Designing an antibody against a Brucellaceae Sel1 repeat protein

A methionine gives this binding site its character: a long, flexible, greasy side chain on a helix, with more nonpolar residues close by and positive charge not far away. It belongs to a Sel1 repeat-containing protein from Brucellaceae, possibly one domain of a larger protein. Sel1 repeats are short helical units that often serve as surfaces for binding other proteins.

Target sequence: MVQSQSLLQRDKPATQDRILLELGLKYAIGRDCEIDVVEAHKWLNIAAIRGNQKAARMRNQVAATMSKSELAAALRGARDWMNAH

The binder is an antibody Fv, a VH domain paired with a VL domain, and residues are numbered straight along each chain.

Starting binder: VH: EVQLVESGPALVKPTQTLTLTCSFSGFSLSTSGVGVSWIRQPPGKALEWLALISYYHGEDYITYSSSLKTRLTISKDTSKSQVVLTMTNMDPVDTATYYCARLPPPVRPFQYFFDLWGRGTLVTVSS VL: QPVLTQPPSASGTPGQRVTISCSGSSSNIGYQSVSWYQQVPGTAPKLLIYGNSDRPSGVPDRFSGSKSATSASLAISGLQSEDEADYYCAALDVDTDDALVFGGGTKLTVL

The two are predicted to dock like this:
């Protein structure tokens, strides 16, 4: 029962954590958008808080390019998003 | 003028702890994003990254090679412009030239490279 | 298997163009930038290319870098005898704890 429910759900698109990581990556390298380190950090940080260690390492690499005000904005954005979802 | 110079013992016995010092000038580890890395090269073999210490947002960030993590400690002394690598339980396979190198402040994410290298110091591990 | 794969050797004659490949994966070259290092025998490595294709000051424009998908290439045009050296590619790999991963190196011989 549990395995069959898990297998059925695994036939769906990527998990939310992978989607968040890929969204953060999109903004970090400017794939089909301008580079936005605030959005990149926000989405990678949400994925990292949910336990994605790959996202945590990528988030730290993005943070190295950010100003203090950009980092503060990204942290606020992640908090606000997680509180609403 | 930016320079890095490695120093430490040329000969270490097996099981001893190696301590290497990278003395640098012309830049500061208090500059956001700047780092110093250690890389080694056994004779006739490829470059192998060991460790990185960098600084941003008021904190130090340290990473180690996963295969050597339990044997390595990297630290800095900003007032002396030095970075120190300690490697425990040395073995003859650790015989290599050890380099320190600068990581400049990244301008874009995921653009890590070493723009300046020390001349290296050969460490031989032998009885 | 090394994370970044380079041919162990390459060769050319003076004046020719030589390319050196660096094969990676989606966890490294696929989105990380590539850097290249030249190591003349008996000396420390020297940065040759960063950001996939940028040259630092003092590197001649006959050295060029490129990237496609998960692979990178270093090209040397107008080959000279002093280009005889070992060449290493490097990139971050997000699937490992390593901050930077080096290729195995390519020994270039000028004939």

The structures and the outcomes below are all computed; nobody has measured whether any of these antibodies binds.

The methionine is Met58 of the target. Around it lie Leu25, Ala28 and Ile29, with Gln61 and Val62 on the same side and Lys54 and Arg57 supplying the charge. In the starting model, VH Phe110 and VL Tyr31 both pack on Met58. VH Tyr56 and His57 reach the stretch from Asn60 to Leu71, while VL Asp95 forms a salt bridge with Lys54. Each round below changes the current lead, meaning the best design so far.

Round 1. The mutation is VH Phe110 to Ser, in CDR-H3. The variant is predicted to bind far more weakly, so the starting design remains the current lead. Phe110 packs on Leu25, Ala28, Ile29, Met58 and Gln61. With Ser, the model finds no reliable placement, so new contacts cannot be compared. A likely reason is that a small, polar side chain cannot replace the nonpolar bulk of Phe.

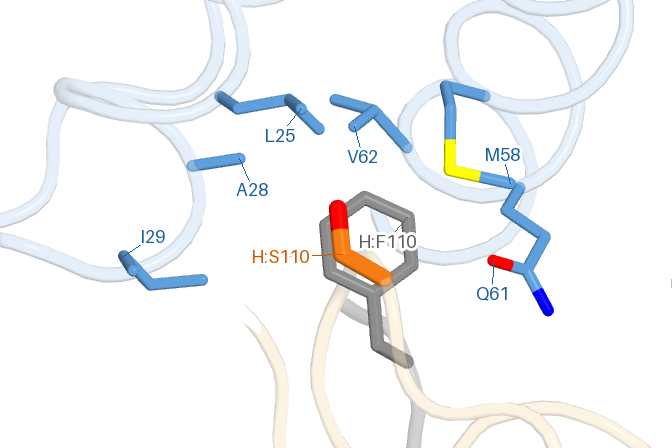
VH Phe110 to Ser, with the old side chain in gray, the new one in orange and target residues including Leu25, Ile29 and Met58 in blue. Here and below, any dashes link polar atoms that lie close in one sampled model; the text goes by what most predictions agree on, which may be fewer bonds.

Round 2. VH Phe110 now changes to Pro. This ranks lower than the current lead, which stays. Pro still touches Ala28, Met58, Gln61 and Val62 but no longer reaches Leu25 or Ile29. The binder also shifts: VH Arg108 gains a salt bridge with Glu70, while Tyr56 and His57 lose their hydrogen bonds to the target backbone. Pro is nonpolar but smaller than Phe and not aromatic, which may be why it fills the site less well.

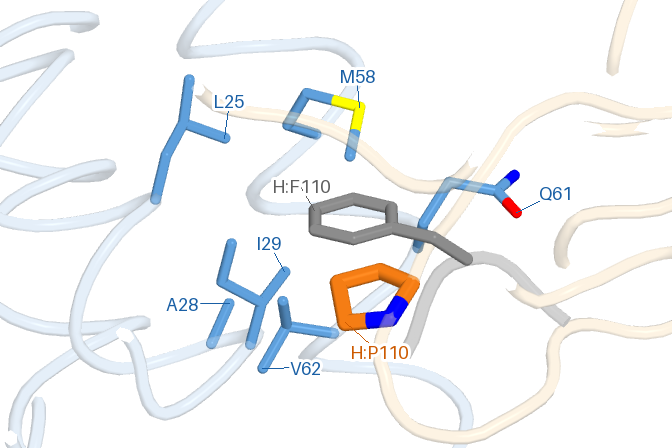
VH Phe110 to Pro, drawn with target residues including Leu25, Ala28, Ile29 and Met58.

Round 3. Further along CDR-H3, VH Tyr112 becomes Gln. The modelled interaction gets stronger, and this variant becomes the current lead. Tyr112 packs on Gln61; Gln112 makes no steady contact of its own, while VH His57 now packs on Met66. The lost contact does not explain the gain. Perhaps a smaller, polar side chain simply suits this spot beside a polar glutamine better.

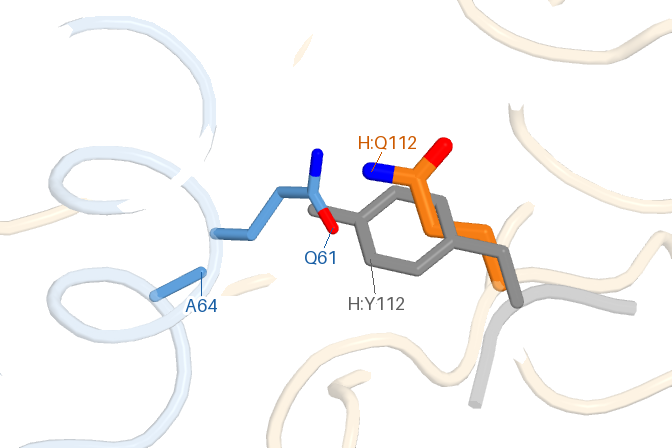
VH Tyr112 to Gln, drawn with target residues Gln61 and Ala64.

Round 4. In CDR-L3, VL Leu92 is shortened to Val. The variant is predicted to bind more tightly than the current lead and takes its place. Leu92 packs on Gln61, whereas Val92 only grazes it. Elsewhere, VH Gln112 now hydrogen-bonds to Gln61 and VL Asp97 packs on Arg57. The smaller side chain may leave more room for polar contacts around Gln61.

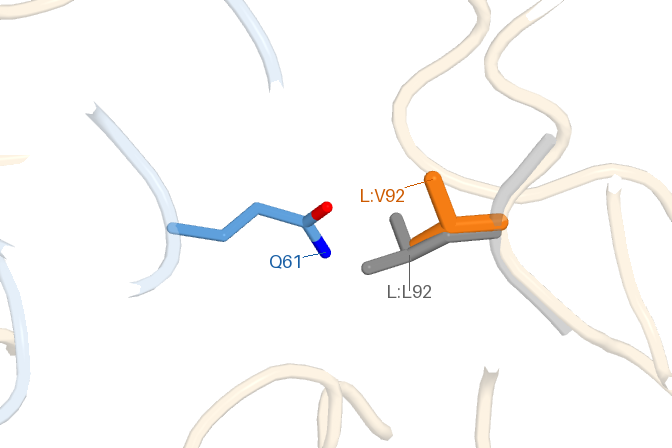
VL Leu92 to Val, drawn with target residue Gln61.

Round 5. VL Tyr31, in CDR-L1, is replaced by Gln. The modelled interaction becomes far weaker, and the current lead stands. Tyr31 packs on Leu25 and Met58; Gln31 makes only slight contact with Met58. The hydrogen bonds from VH Gln112 and VL Gln32 to Gln61 disappear too, as does the packing of VL Asp97 on Arg57. Gln lacks the aromatic ring, a plausible reason for the loss beside two nonpolar residues.

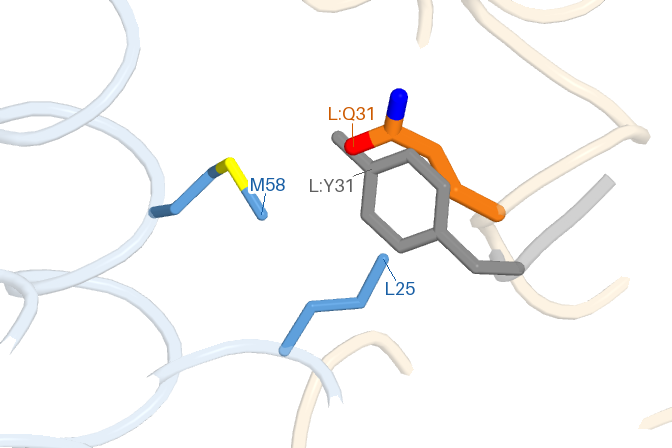
VL Tyr31 to Gln, drawn with target residues Leu25 and Met58.

Round 6. In CDR-H2, VH Tyr56 is exchanged for Leu. Predicted binding is about the same, so the mutation is not carried forward. Tyr56 hydrogen-bonds to the backbone of Asn60 and packs on Ala63 and Ala64. Leu56 gives up that hydrogen bond but packs on all three residues, and VH His57 gains a hydrogen bond to the backbone of Ala63. Nonpolar packing may roughly offset the lost polar contact.

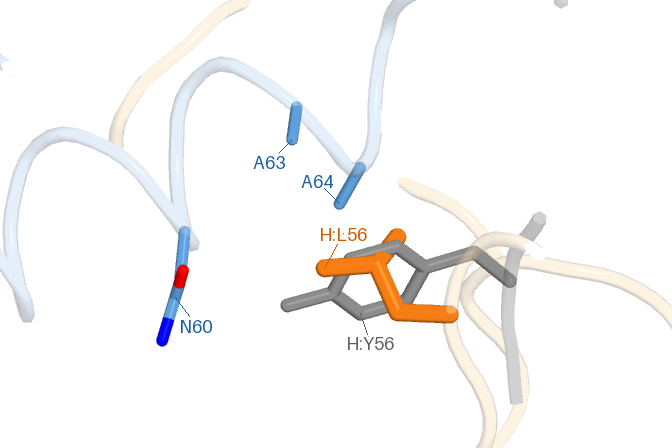
VH Tyr56 to Leu, drawn with target residues Asn60, Ala63 and Ala64.

Round 7. VL Val92 is enlarged to Ile. It ranks lower than the current lead, which keeps Val. Both side chains barely meet Gln61, so the direct contact says little. The differences lie nearby: VL Gln32 loses its hydrogen bond to Gln61, and VL Asp97 no longer packs on Arg57. The extra bulk may disturb these neighbours, in keeping with the preference for Val over Leu here.

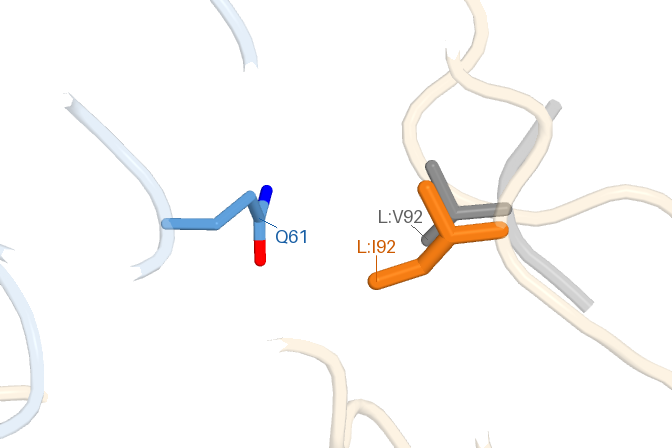
VL Val92 to Ile, drawn with target residue Gln61.

Round 8. Back in CDR-H3, VH Phe110 is changed to Asp. The variant is predicted to bind far more weakly, and the current lead is unchanged. Phe110 now packs on Val62 as well as its original partners, but Asp110 has only faint contact with Ile29, Met58 and Gln61. The hydrogen bond between VH Gln112 and Gln61 also goes. A negative charge is a poor match for so nonpolar a surface, the probable cause.

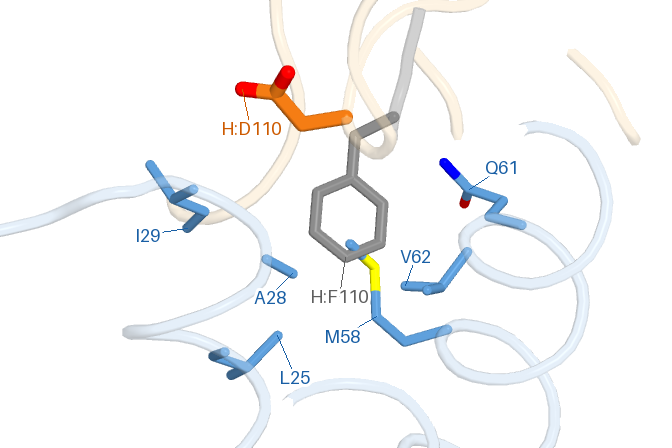
VH Phe110 to Asp, drawn with target residues including Leu25, Ile29, Met58 and Val62.

Round 9. The same residue, VH Phe110, goes to Arg. Again the modelled interaction is far weaker, and Phe stays in the current lead. Phe110 packs on six target residues from Leu25 to Val62; for the Arg variant, no binding pose can be trusted. Arg is long enough to make contact, but its positive charge probably fits badly among these nonpolar side chains.

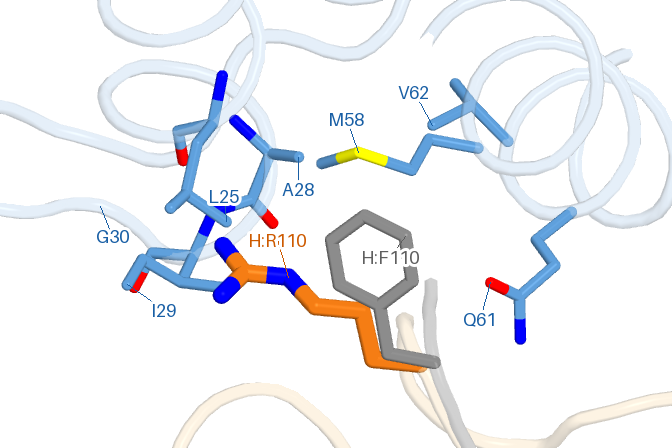
VH Phe110 to Arg, with the variant laid onto the earlier design's pose, near target residues including Leu25, Ile29 and Met58.

Round 10. VH Phe110 becomes Tyr, the closest relative of Phe. This variant ranks lower than the current lead, so it is set aside. Tyr110 keeps every packing contact of Phe110 and adds a hydrogen bond to the backbone of Met58. The contacts therefore do not explain the result. One possibility is that burying a polar hydroxyl among nonpolar residues costs more than the new bond returns.

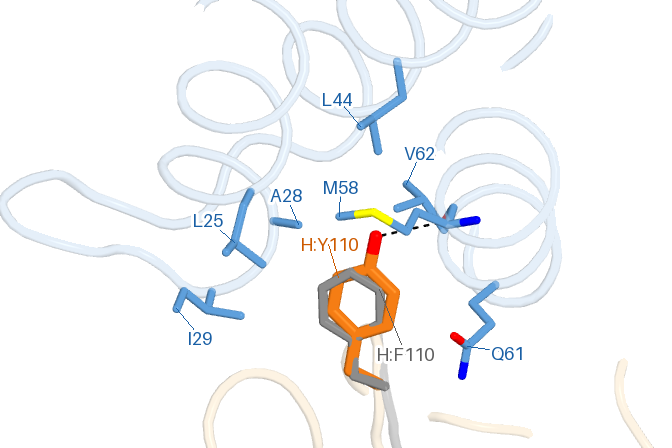
VH Phe110 to Tyr, drawn with target residues including Leu25, Leu44, Met58 and Val62.

Round 11. Four mutations come together: VH Tyr61 to Asp, VL Tyr31 to Gln, VL Val94 to Ser and VL Asp97 to Arg. The set is predicted to bind far more weakly, and none of it is kept. VH residue 61 has no steady contact either way. Gln31 and Ser94 barely meet residues that Tyr31 and Val94 pack on, and Arg97 loses the salt bridge Asp97 makes with Arg57. Tyr31 to Gln is already harmful alone; the other shares cannot be separated.

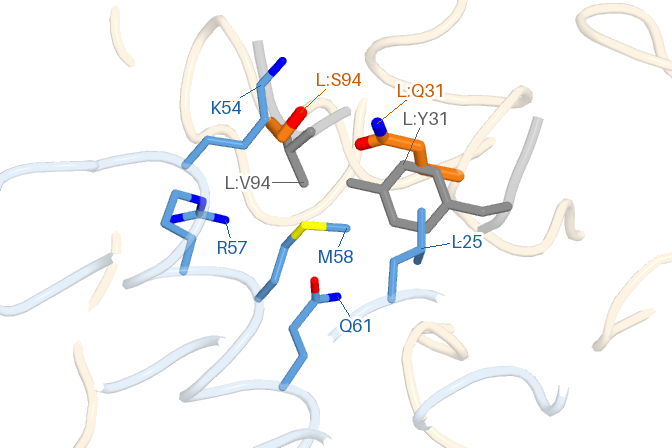
VL Val94 to Ser and VL Tyr31 to Gln, drawn with target residues including Leu25, Lys54, Arg57 and Met58.

Round 12. Another group of four: VH Gly58 to Asp, VL Ser26 to Val, VL Val94 to Leu and VL Asp97 to Gly. Together they rank higher, and all four enter the current lead. Asp58 gains a salt bridge with Lys68, and Leu94 adds packing on Met58 to that on Lys54. Val26 makes no steady contact; Gly97 gives up the salt bridge with Arg57. VL Ser27 also gains a hydrogen bond to Lys54. Opposite charges at Asp58 and Lys68 may help, but no single mutation can be credited.

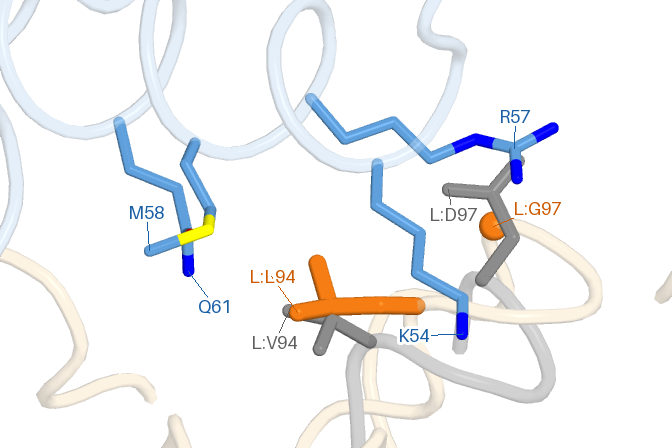
VL Val94 to Leu and VL Asp97 to Gly, drawn with target residues Lys54, Arg57, Met58 and Gln61.

Round 13. The mutations are VH Pro109 to Arg, VL Gln32 to Trp, VL Asp95 to Ser and VL Thr96 to Ile. The combination is predicted to bind far more weakly, leaving the current lead in place. Arg109 gains a salt bridge with Glu70 but loses Pro109's packing on Ala28 and Val62. Trp32 packs on Thr65 instead of hydrogen-bonding to Gln61, Ser95 loses the salt bridge with Lys54, and the backbone of Ile96 bonds to Arg57. The pose shifts, perhaps because the two much larger side chains do not fit the old one; which mutation matters most is unclear.

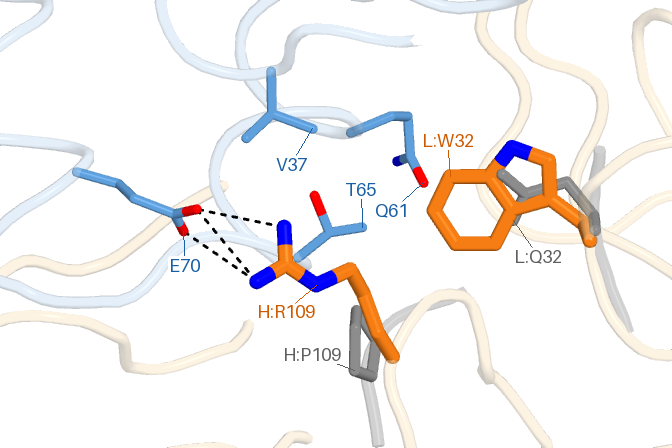
VH Pro109 to Arg and VL Gln32 to Trp, with the old binder laid onto the new pose, near target residues Val37, Gln61, Thr65 and Glu70.

Round 14. This set joins VH Tyr56 to Asp with VL Val92 to Lys, VL Leu94 to Arg and VL Gly97 to Ser. The modelled interaction is far weaker, so the current lead survives intact. Asp56 forms a salt bridge with Arg57 but drops the packing on Ala63 and Ala64. Lys92 and Ser97 make no steady contact, and Arg94 loses Leu94's packing on Lys54 and Met58. The pose moves, and VH His57 loses its backbone hydrogen bonds. Added positive charge near Lys54 and Arg57 may contribute, though the four effects are not separable.

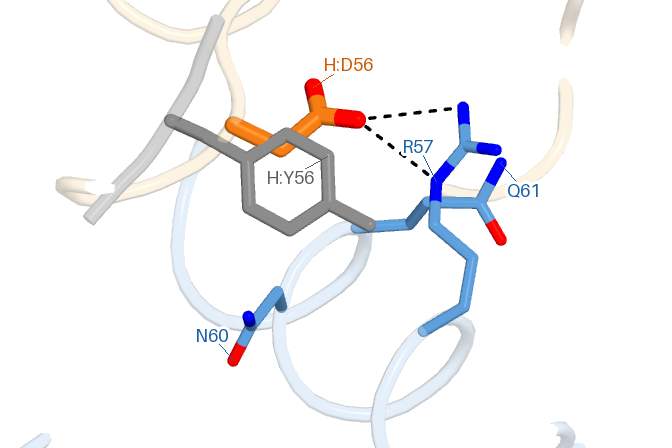
VH Tyr56 to Asp, with the old binder laid onto the new pose, near target residues Arg57, Asn60 and Gln61.

Round 15. In CDR-L3, VL Asp98 is changed to Asn. Predicted binding hardly differs, and Asp98 stays. Neither side chain has a steady contact with the target, which fits the small effect of removing the charge. The one recorded difference is that VL Tyr31 no longer packs on Glu22.

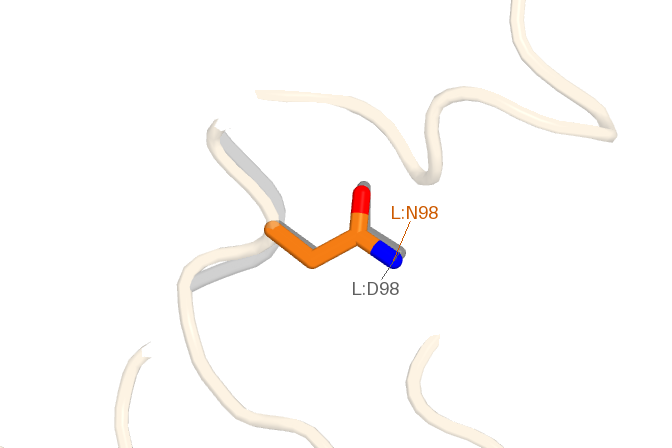
VL Asp98 to Asn, with no target residue close enough to be drawn.

Round 16. VL Gln32, in CDR-L1, is swapped for Val. The variant ranks level with the current lead and does not replace it. Val32 loses the hydrogen bond to Gln61, and VL Ser27 loses its bond to Lys54. In return, VH Tyr56 and Tyr61 pack on Asn60, and VH Pro109 packs on Val37. These gains may balance the losses.

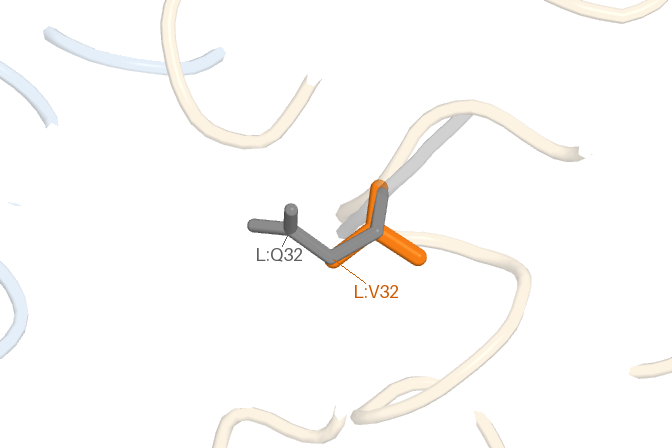
VL Gln32 to Val, with the old binder laid onto the new pose and no target residue close enough to be drawn.

Round 17. VL Asp95 turns into Ser, this time alone. The modelled interaction is essentially unchanged, so Asp95 is retained. Ser95 loses the salt bridge with Lys54 but keeps the backbone hydrogen bond to Arg57. That surviving bond may be part of why the change is tolerated; the salt bridge appears to add little here.

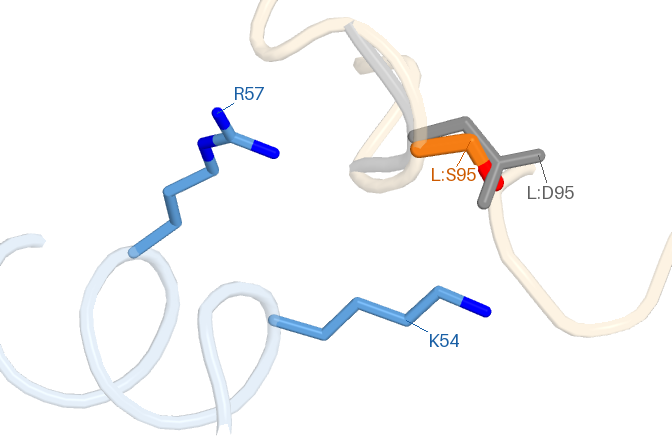
VL Asp95 to Ser, drawn with target residues Lys54 and Arg57.

The best design overall is the one from round 12, predicted to bind far more tightly than the start. It carries Asp58 and Gln112 in VH, and Val26, Val92, Leu94 and Gly97 in VL.

Final binder: VH: EVQLVESGPALVKPTQTLTLTCSFSGFSLSTSGVGVSWIRQPPGKALEWLALISYYHDEDYITYSSSLKTRLTISKDTSKSQVVLTMTNMDPVDTATYYCARLPPPVRPFQQFFDLWGRGTLVTVSS VL: QPVLTQPPSASGTPGQRVTISCSGSVSNIGYQSVSWYQQVPGTAPKLLIYGNSDRPSGVPDRFSGSKSATSASLAISGLQSEDEADYYCAAVDLDTGDALVFGGGTKLTVL

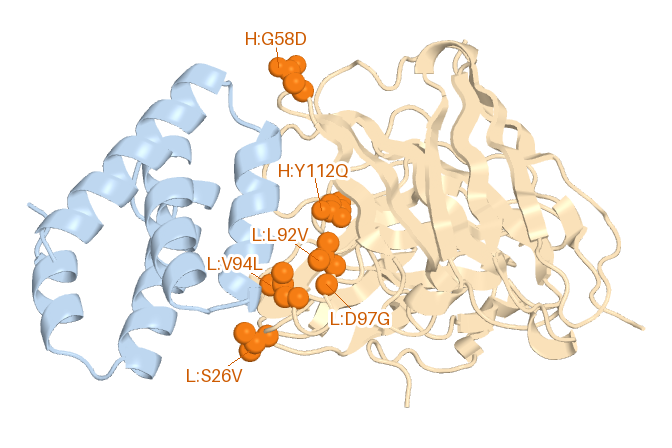
The whole final complex, with the target in pale blue, the binder in pale orange and the side chains that differ from the start as orange spheres.

What does this target want from a binder? Above all, the predictions favor an aromatic, nonpolar side chain at VH 110, set among Leu25, Ala28, Ile29 and Met58. Phe outranks Ser, Pro, Asp, Arg and even Tyr, so both lost bulk and added polarity or charge are best avoided there. VL 31 is the second anchor: Tyr is favored beside Leu25 and Met58, and Gln is costly.

Around Gln61, restraint pays. Gln is preferred to Tyr at VH 112, and Val to Leu or Ile at VL 92. VH 56 accepts Tyr or Leu against Asn60 and the two alanines; Asp there has been seen only within a failing set. VL 32 tolerates Val in place of Gln, and VL 95 tolerates Ser in place of Asp, so polar contacts at those two positions look useful but not essential.

Other lessons are more tentative. Asp at VH 58, facing Lys68, and Leu at VL 94, against Lys54 and Met58, belong to a favorable set but were never tested alone. Arg at VH 109, VL 94 or VL 97 appears only in sets predicted to be much weaker, so it is a choice to treat with caution rather than one shown to be harmful by itself.